Target, a DUF3310 protein of unknown function from Campylobacter fetus: MNKALKYQVGGNHYQSMGMQPIELINLIDLNYNLGNVVKYIVRYPNKNGLEDLKKARHYIEFEKQYRTHKKSDPKKVSHIWEDFFNSNTSLNDFQLETLAYIKIYAVTGSESEKGLDNALECISKFLSNQSSF

Starting binder, a nanobody (VHH), numbered sequentially along the chain: EVQLVESGGGLVQPGGSLRLSCTASGMIVFILRMGWYRQAPGNQRELAATITSNGRTNYADSVKGRFTISRDKNTVYLQMNSLKPEDTAVYYCHLWYLSSSDRVEDYWGQGTQVTVSS

Folding the sequences together gives this model.
């Protein structure tokens, strides 16, 4: 079955599908840990929900433990992060805030864990609010 | 330090139009959301319109179809058409942003009066 007709009939729904985490990872050379963090934060509403957020938290802890990420040249990668955000119009406020913290860690380097700590706080707070009435 | 410069308010007759603008400047790492909240006398501050860094817009039901929010970098615009007396309020620009201290923070403008009256 040729999906080209569905793509054209589907209109903006298919054209608005954003840059995938794997594309971001390859364009800016995110390490394994940060790549998984981005993947799980992006997909949680449409895949495994809160379990994906627990996985994202796990990989943030791994990055804190091993500190393997090399800092990026902010000028070179800033446009790619902006394109990622701009093309993913369905991200909610929690995803935006949490990914902004991951971005600052990835761009400014691993000299400080503030970005990772703030992302952990966002995830933990969000998980706590979802489990309460 | 962060600054918000607001403009565009005033007095208009019912059915008229106004365009608000708000420019954010200062030590801003990343803008997550900007927009406008409004407060009429005796009421709580309520959403009018917001736009996120990824272009997602949100409107109060009472303004949907009449107000249009847009963003150009650090400036947000609110085009207000078909204004009604119930749109009379102080309109506050709101900035939700990642600061240079690596914290997501809120910042509020001083507010701009919009009065819709014959």
């Amino acid at each position: 079955m040729n999906k080209a007709l569905k793509y054209q009939v589907g209109g903006n729904h298919y054209q608005s599908m954003g840059m995938q985490p794997i594309e971001l990872i390859n364009l800016i050379d995110l390490n394994y840990n940060l790549g998984n963090v981005v993947k799980y934060i992006v997909r949680y509403p449409n895949k495994n929900g809160l379990e994906d957020l627990k996985k994202a938290r796990h990989y943030i802890e791994f990055e804190k433990q091993y500190r393997t990420h090399k800092k990026s040249d902010p000028k070179k990668v800033s446009h790619i992060w902006e394109d990622f955000f701009n093309s993913n119009t369905s991200l909610n406020d929690f995803q935006l805030e949490t990914l902004a913290y991951i971005k600052i860690y990835a761009v400014t380097g691993s000299e400080s864990e503030k970005g990772l700590d703030n992302a952990l706080e966002c995830i933990s707070k969000f998980l706590s609010n979802q489990s309460s009435f | 330090e962060v600054q918000l410069v607001e403009s565009g308010g005033g007095l208009v007759q019912p059915g008229g139009s106004l365009r608000l603008s708000c420019t954010a400047s200062g030590m801003i790492v990343f803008i997550l959301r900007m927009g406008w909240y409004r407060q009429a006398p005796g009421n709580q501050r309520e959403l009018a319109a917001t736009i996120t860094s990824n272009g997602r817009t949100n409107y109060a039901d009472s303004v949907k179809g009449r107000f249009t929010i847009s963003r150009d970098k650090n400036t947000v615009y609110l085009q207000m058409n078909s204004l009604k007396p119930e749109d009379t309020a102080v309109y506050y620009c709101h900035l939700w942003y990642l600061s240079s201290s690596d914290r997501v923070e809120d910042y509020w403008g001083q507010g701009t009066q919009v009065t819709v009256s014959s």

The site lies between target residues F85 and N118. Most of it is helical, including hydrophobic F85, L96, A100, Y101 and I104, acidic D93 and E97, and basic K103 and K114. A loop from N88 to N92 completes it, and all three of the binder's CDRs take part in the interface. Every structure and binding outcome described here comes from computation, and none has been measured.

## Step 1: N54E

Binder N54, in CDR2, hydrogen bonds to the backbone of target N88 and T89 and rests against T89 and L96. The N54E variant is predicted to bind the target far worse than the starting design, which is kept.

The variant cannot be placed on the target with confidence. Glutamate is longer than asparagine, negatively charged and unable to donate a side-chain hydrogen bond, so it is probably a poor partner for this stretch of backbone.

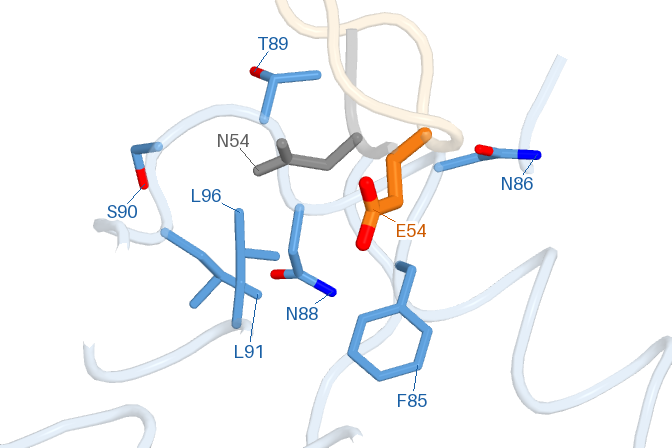
N54E beside target N88, T89 and L96, with the old side chain in gray, the new one in orange and target residues in blue. In every panel, a dashed line is a polar contact in that particular model; the text counts only contacts that most of the models share.

## Step 2: L98A

Binder L98, in CDR3, lies against target Y101 and I104. The L98A variant is expected to perform worse than the starting design, so leucine stays.

No reliable model of the complex emerges. Alanine leaves only a methyl group, which is likely too little to cover these two hydrophobic side chains.

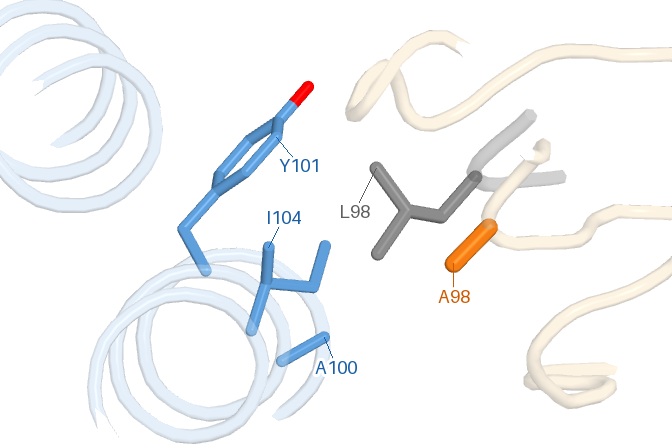
L98A with target A100, Y101 and I104.

## Step 3: D102L

Binder D102, in CDR3, touches target K114, and its backbone hydrogen bonds to N118. After D102L, the binder shows a predicted gain in affinity, and this becomes the best design so far.

Leucine keeps both interactions and also reaches target I104. Aspartate might seem the natural partner for a lysine, but it formed no salt bridge here. A nonpolar side chain apparently makes better use of I104 and the hydrocarbon stem of K114.

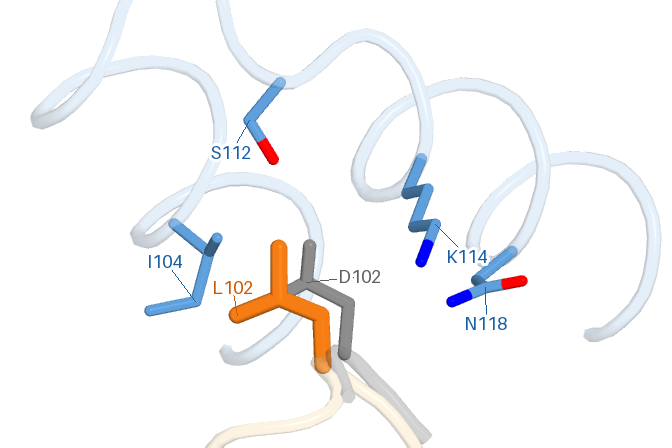
D102L with target I104, K114 and N118.

## Step 4: L32Y

Binder L32, in CDR1, sits against target L96 and E97. In the modelling, L32Y behaves as a severely compromised binder next to the best design so far, and it is dropped.

Its position on the target is uncertain. A plausible reason is that the long, rigid tyrosine ring does not fit the space that leucine occupies against the helix.

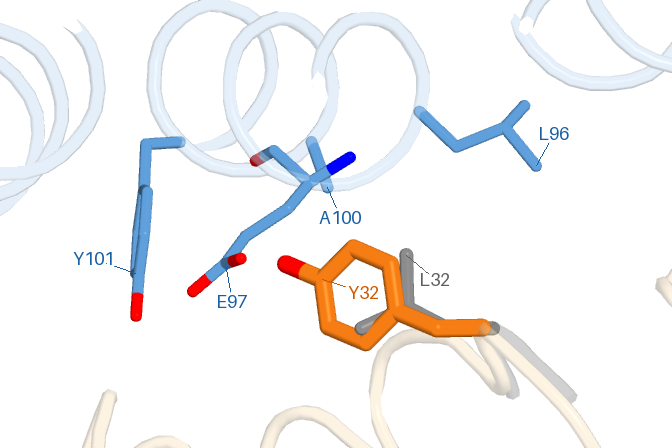
L32Y laid onto the earlier design's pose, with target L96, E97, A100 and Y101.

## Step 5: S53L

Binder S53, in CDR2, only grazes target N86 and L96. Think of S53L as a large predicted upgrade to binding. It joins D102L in the best design so far.

Leucine settles against target F85, and binder F30 picks up a contact with target K103. The gain probably comes from replacing a small polar residue that contributed little with one that can bury part of an aromatic ring.

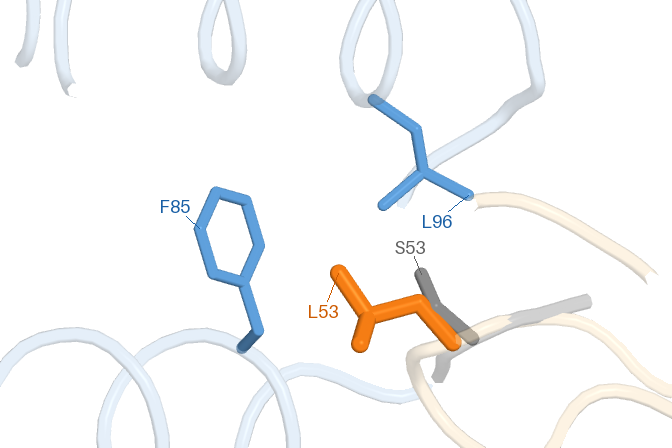
S53L with target F85 and L96.

## Step 6: L98V

Valine replaces binder L98, whose partners are still target Y101 and I104. The L98V variant is predicted to bind worse than the best design so far and is not kept.

Valine loses Y101 and makes only glancing contact with target A100 and I104. It is hydrophobic but one carbon smaller than leucine, and, like alanine, it seems too short to bridge the gap.

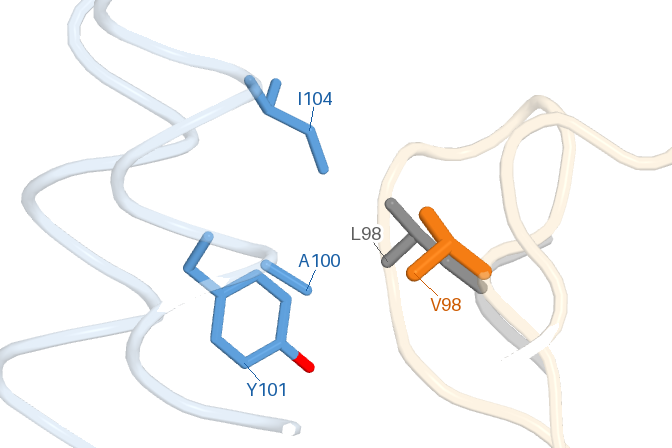
L98V with target A100, Y101 and I104.

## Step 7: L98I

Isoleucine now takes the place of binder L98 against target Y101 and I104. The L98I variant is computed to perform better than the best design so far, and it is carried forward.

The partners are unchanged, so the contacts alone do not explain the gain. Isoleucine has leucine's size but branches closer to the backbone, which may give a snugger fit. Valine branches the same way and fared worse, so branching without size appears insufficient.

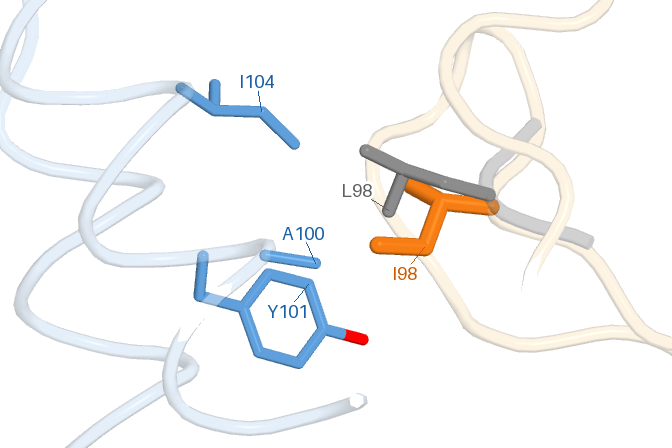
L98I with target A100, Y101 and I104.

## Step 8: R56K

Binder R56, in CDR2, hydrogen bonds to the backbone of target L91 and forms a salt bridge with D93. After R56K, the models show a loss in affinity relative to the best design so far, so arginine stays.

Lysine makes neither interaction and merely brushes the target loop from T89 to N92. Positive charge alone seems not to be enough. Arginine's guanidinium group reaches farther and can donate hydrogen bonds to several partners across a broad edge.

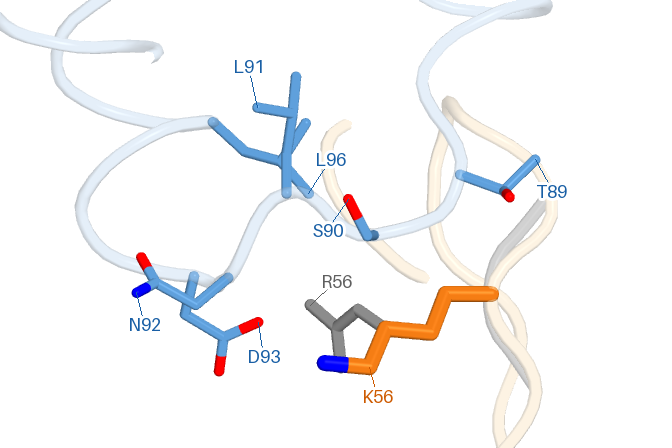
R56K with the target loop T89 to N92 and nearby D93 and L96.

## Step 9: F30I

Binder F30, in CDR1, contacts target F85, A100 and K103. F30I behaves as an improved binder in the predictions and becomes the best design so far.

Isoleucine keeps A100 and trades the other two partners for target I104. Elsewhere, the backbone of binder L102 gains a hydrogen bond to target Y101, while binder L32 loses touch with target L96. The smaller side chain may let the binder settle differently on the helix, though it is unclear which of these shifts matters most.

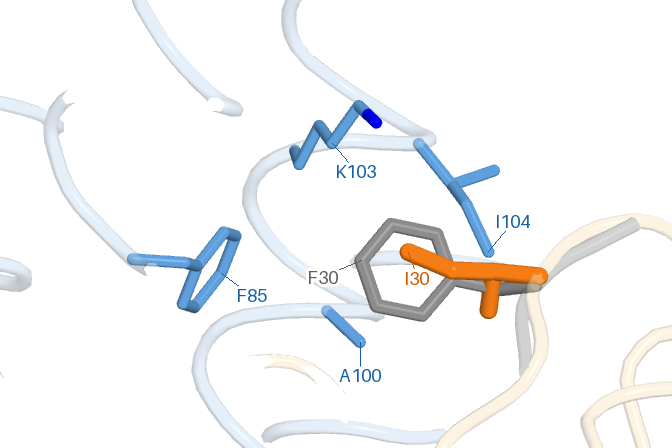
F30I with target F85, A100, K103 and I104.

## Step 10: R56T

In the current design, binder R56 hydrogen bonds to the backbone of target S90 and L91. R56T amounts to a predicted downgrade to binding from the best design so far, and it is set aside.

Threonine bonds to the backbone of target T89 instead, while binder N54 loses both its hydrogen bond and its packing with that residue. The short side chain seems unable to reach farther along the loop, and its new bond may come at its neighbour's expense.

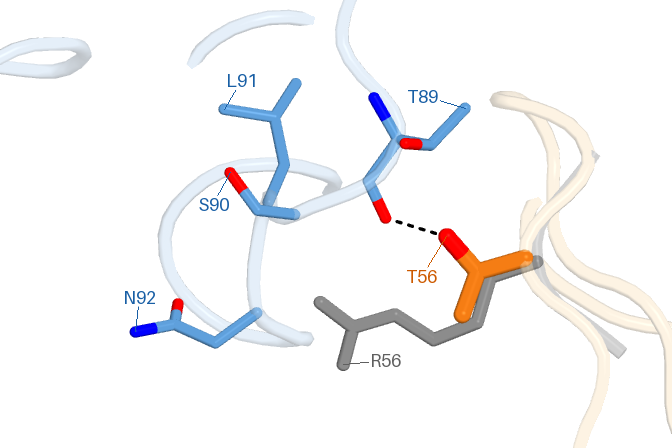
R56T with target T89, S90, L91 and N92.

## Step 11: R56S

Serine replaces binder R56, the residue bonded to the backbone of target S90 and L91. The R56S variant is expected to bind worse than the best design so far, and arginine again remains.

Serine manages only a faint contact with target T89. Together with the lysine and threonine results, this suggests that the loop calls for both arginine's reach and its hydrogen-bonding pattern.

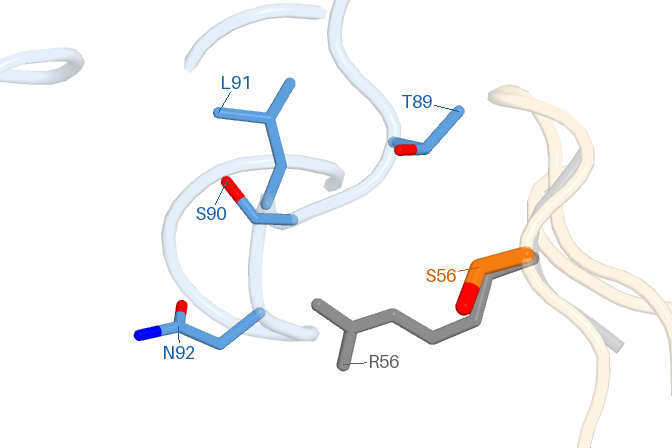
R56S with target T89, S90, L91 and N92.

## Step 12: L53D

Binder L53 rests on the ring of target F85. The L53D variant is predicted to perform worse than the best design so far, so leucine is retained.

Aspartate only skims target F85 and N86, and the backbone bond from binder L102 to target Y101 disappears. A carboxylate is costly to strip of water and gains little from a phenyl ring. As with the original serine, a small polar group probably leaves this hydrophobic surface unused.

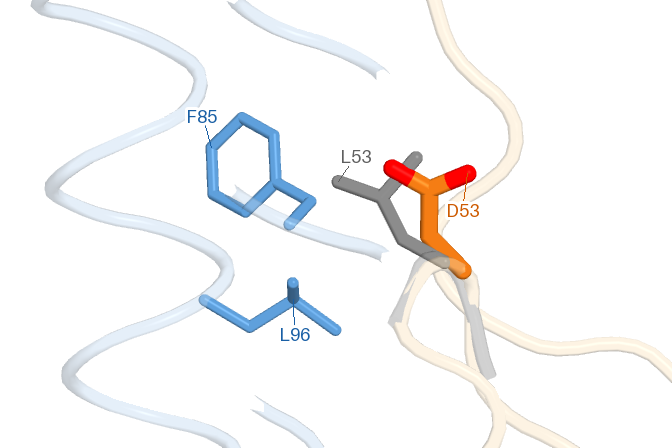
L53D with target F85 and L96.

## Step 13: I98L

This mutation returns binder I98, which contacts target Y101 and I104, to leucine in a design that now carries F30I. After I98L, the computed affinity falls below that of the best design so far, and isoleucine stays.

Leucine touches the same two residues. Binder L32 regains target L96, but binder L102 loses its backbone bond to target Y101. The preference for isoleucine thus holds with either residue at binder position 30, and likely reflects a subtle difference in shape.

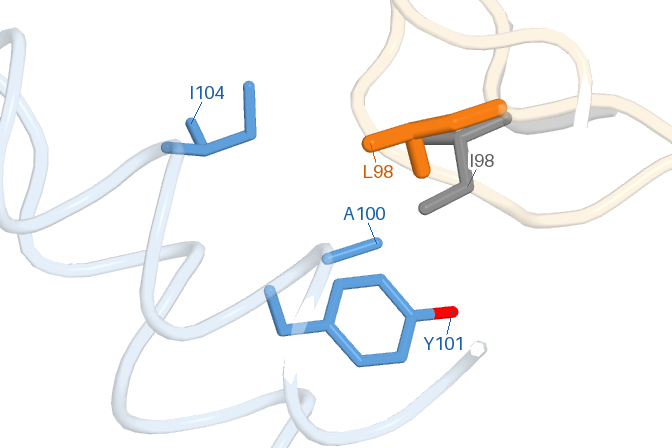
I98L with target A100, Y101 and I104.

## Step 14: L32Y

Binder L32 now lies against target E97 alone when tyrosine is substituted. L32Y is modelled as a badly compromised binder relative to the best design so far and is discarded.

As in step 4, no dependable binding arrangement is found. Losing the contact with target L96 has apparently not opened room for a ring, a reminder that a residue with few partners can still be hard to replace.

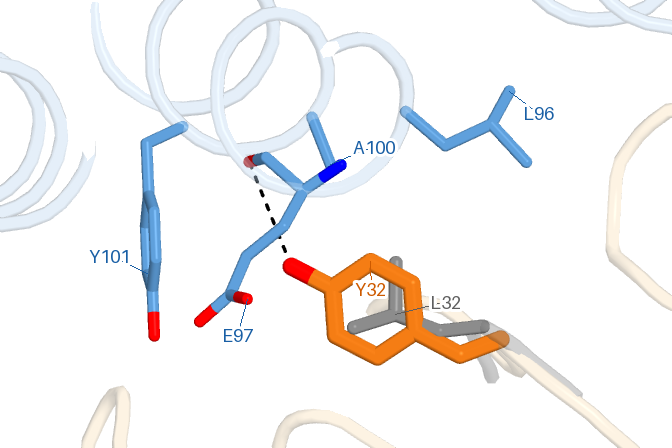
L32Y with target L96, E97, A100 and Y101.

## Step 15: L102Y

Binder L102 contacts target I104 and K114, and its backbone hydrogen bonds to Y101 and N118. Think of L102Y as roughly neutral for predicted binding. The best design so far keeps its leucine.

Tyrosine preserves the I104, K114 and N118 interactions but lacks the bond to Y101. Unlike binder position 32, this position seems to have room for a ring, although the extra bulk brings no clear benefit.

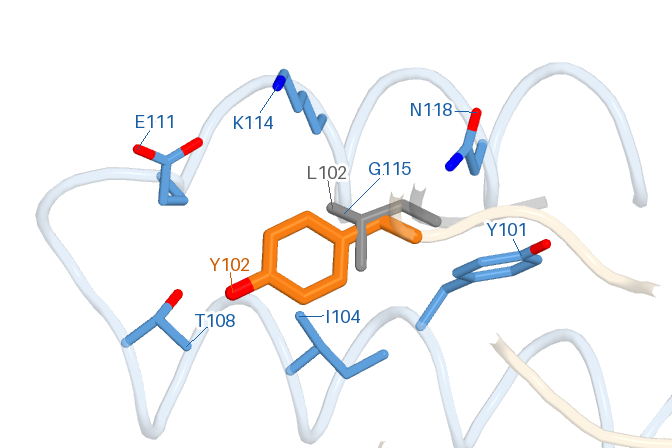
L102Y with target Y101, I104, K114 and N118.

## Step 16: V104T

Binder V104, in CDR3, sits against target E97 and Y101, with a backbone hydrogen bond to Y101. The V104T variant is predicted to bind better than the best design so far, and it is kept.

Threonine retains the E97 contact and the backbone bond, and adds hydrogen bonds to both E97 and Y101. The backbone of binder S101 also gains a bond to target K114, while that of binder L102 loses its bond to target Y101. Threonine is close to valine in shape, so its hydroxyl probably satisfies two polar neighbours without needing more space.

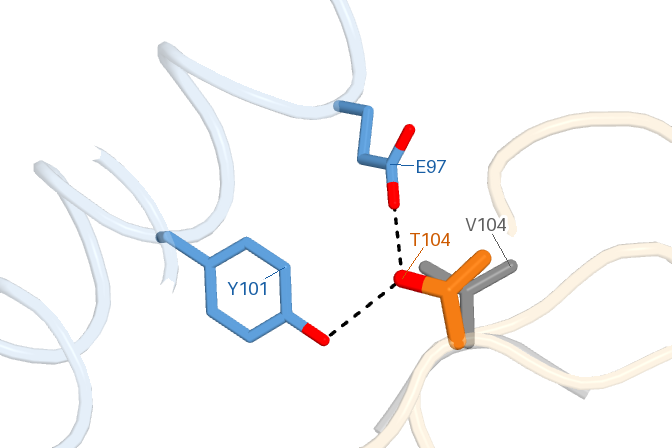
V104T with target E97 and Y101.

## The resulting design

The best design overall carries F30I, S53L, L98I, D102L and V104T. It is predicted to bind far better than the starting nanobody, and its interface is modelled with confidence.

Final sequence: EVQLVESGGGLVQPGGSLRLSCTASGMIVIILRMGWYRQAPGNQRELAATITLNGRTNYADSVKGRFTISRDKNTVYLQMNSLKPEDTAVYYCHLWYISSSLRTEDYWGQGTQVTVSS

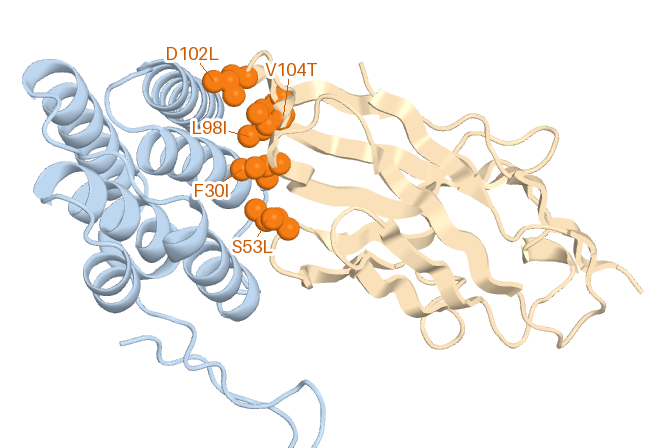
The whole final complex, with the target in pale blue, the binder in pale orange and the side chains that differ from the start as orange spheres.

## What this target wants

The predictions favor medium-sized hydrophobic side chains over the helical surface. Target A100, Y101 and I104 are covered by binder V29, I30, I98 and L102, with isoleucine preferred to phenylalanine at 30 and to leucine at 98. Leucine and tyrosine serve about equally at 102. Target F85 is best met by leucine at binder position 53, the largest single predicted gain.

The polar parts of the site call for specific hydrogen-bonding groups. Binder N54 and R56 hold the backbone of the target loop, and threonine at binder position 104 suits target E97 and Y101. In the final model, binder R33 and R56 form salt bridges with target D93, binder W96 lies against D93 and E97, and binder T52 meets target L96. R33, T52 and W96 were never varied, so their importance is untested.

On the binder, the predictions argue against tyrosine in place of L32, alanine or valine at 98, and lysine, threonine or serine in place of R56. They also disfavor the acidic residues examined, glutamate at 54 and aspartate at 53 or 102, the last even though it lies beside a target lysine.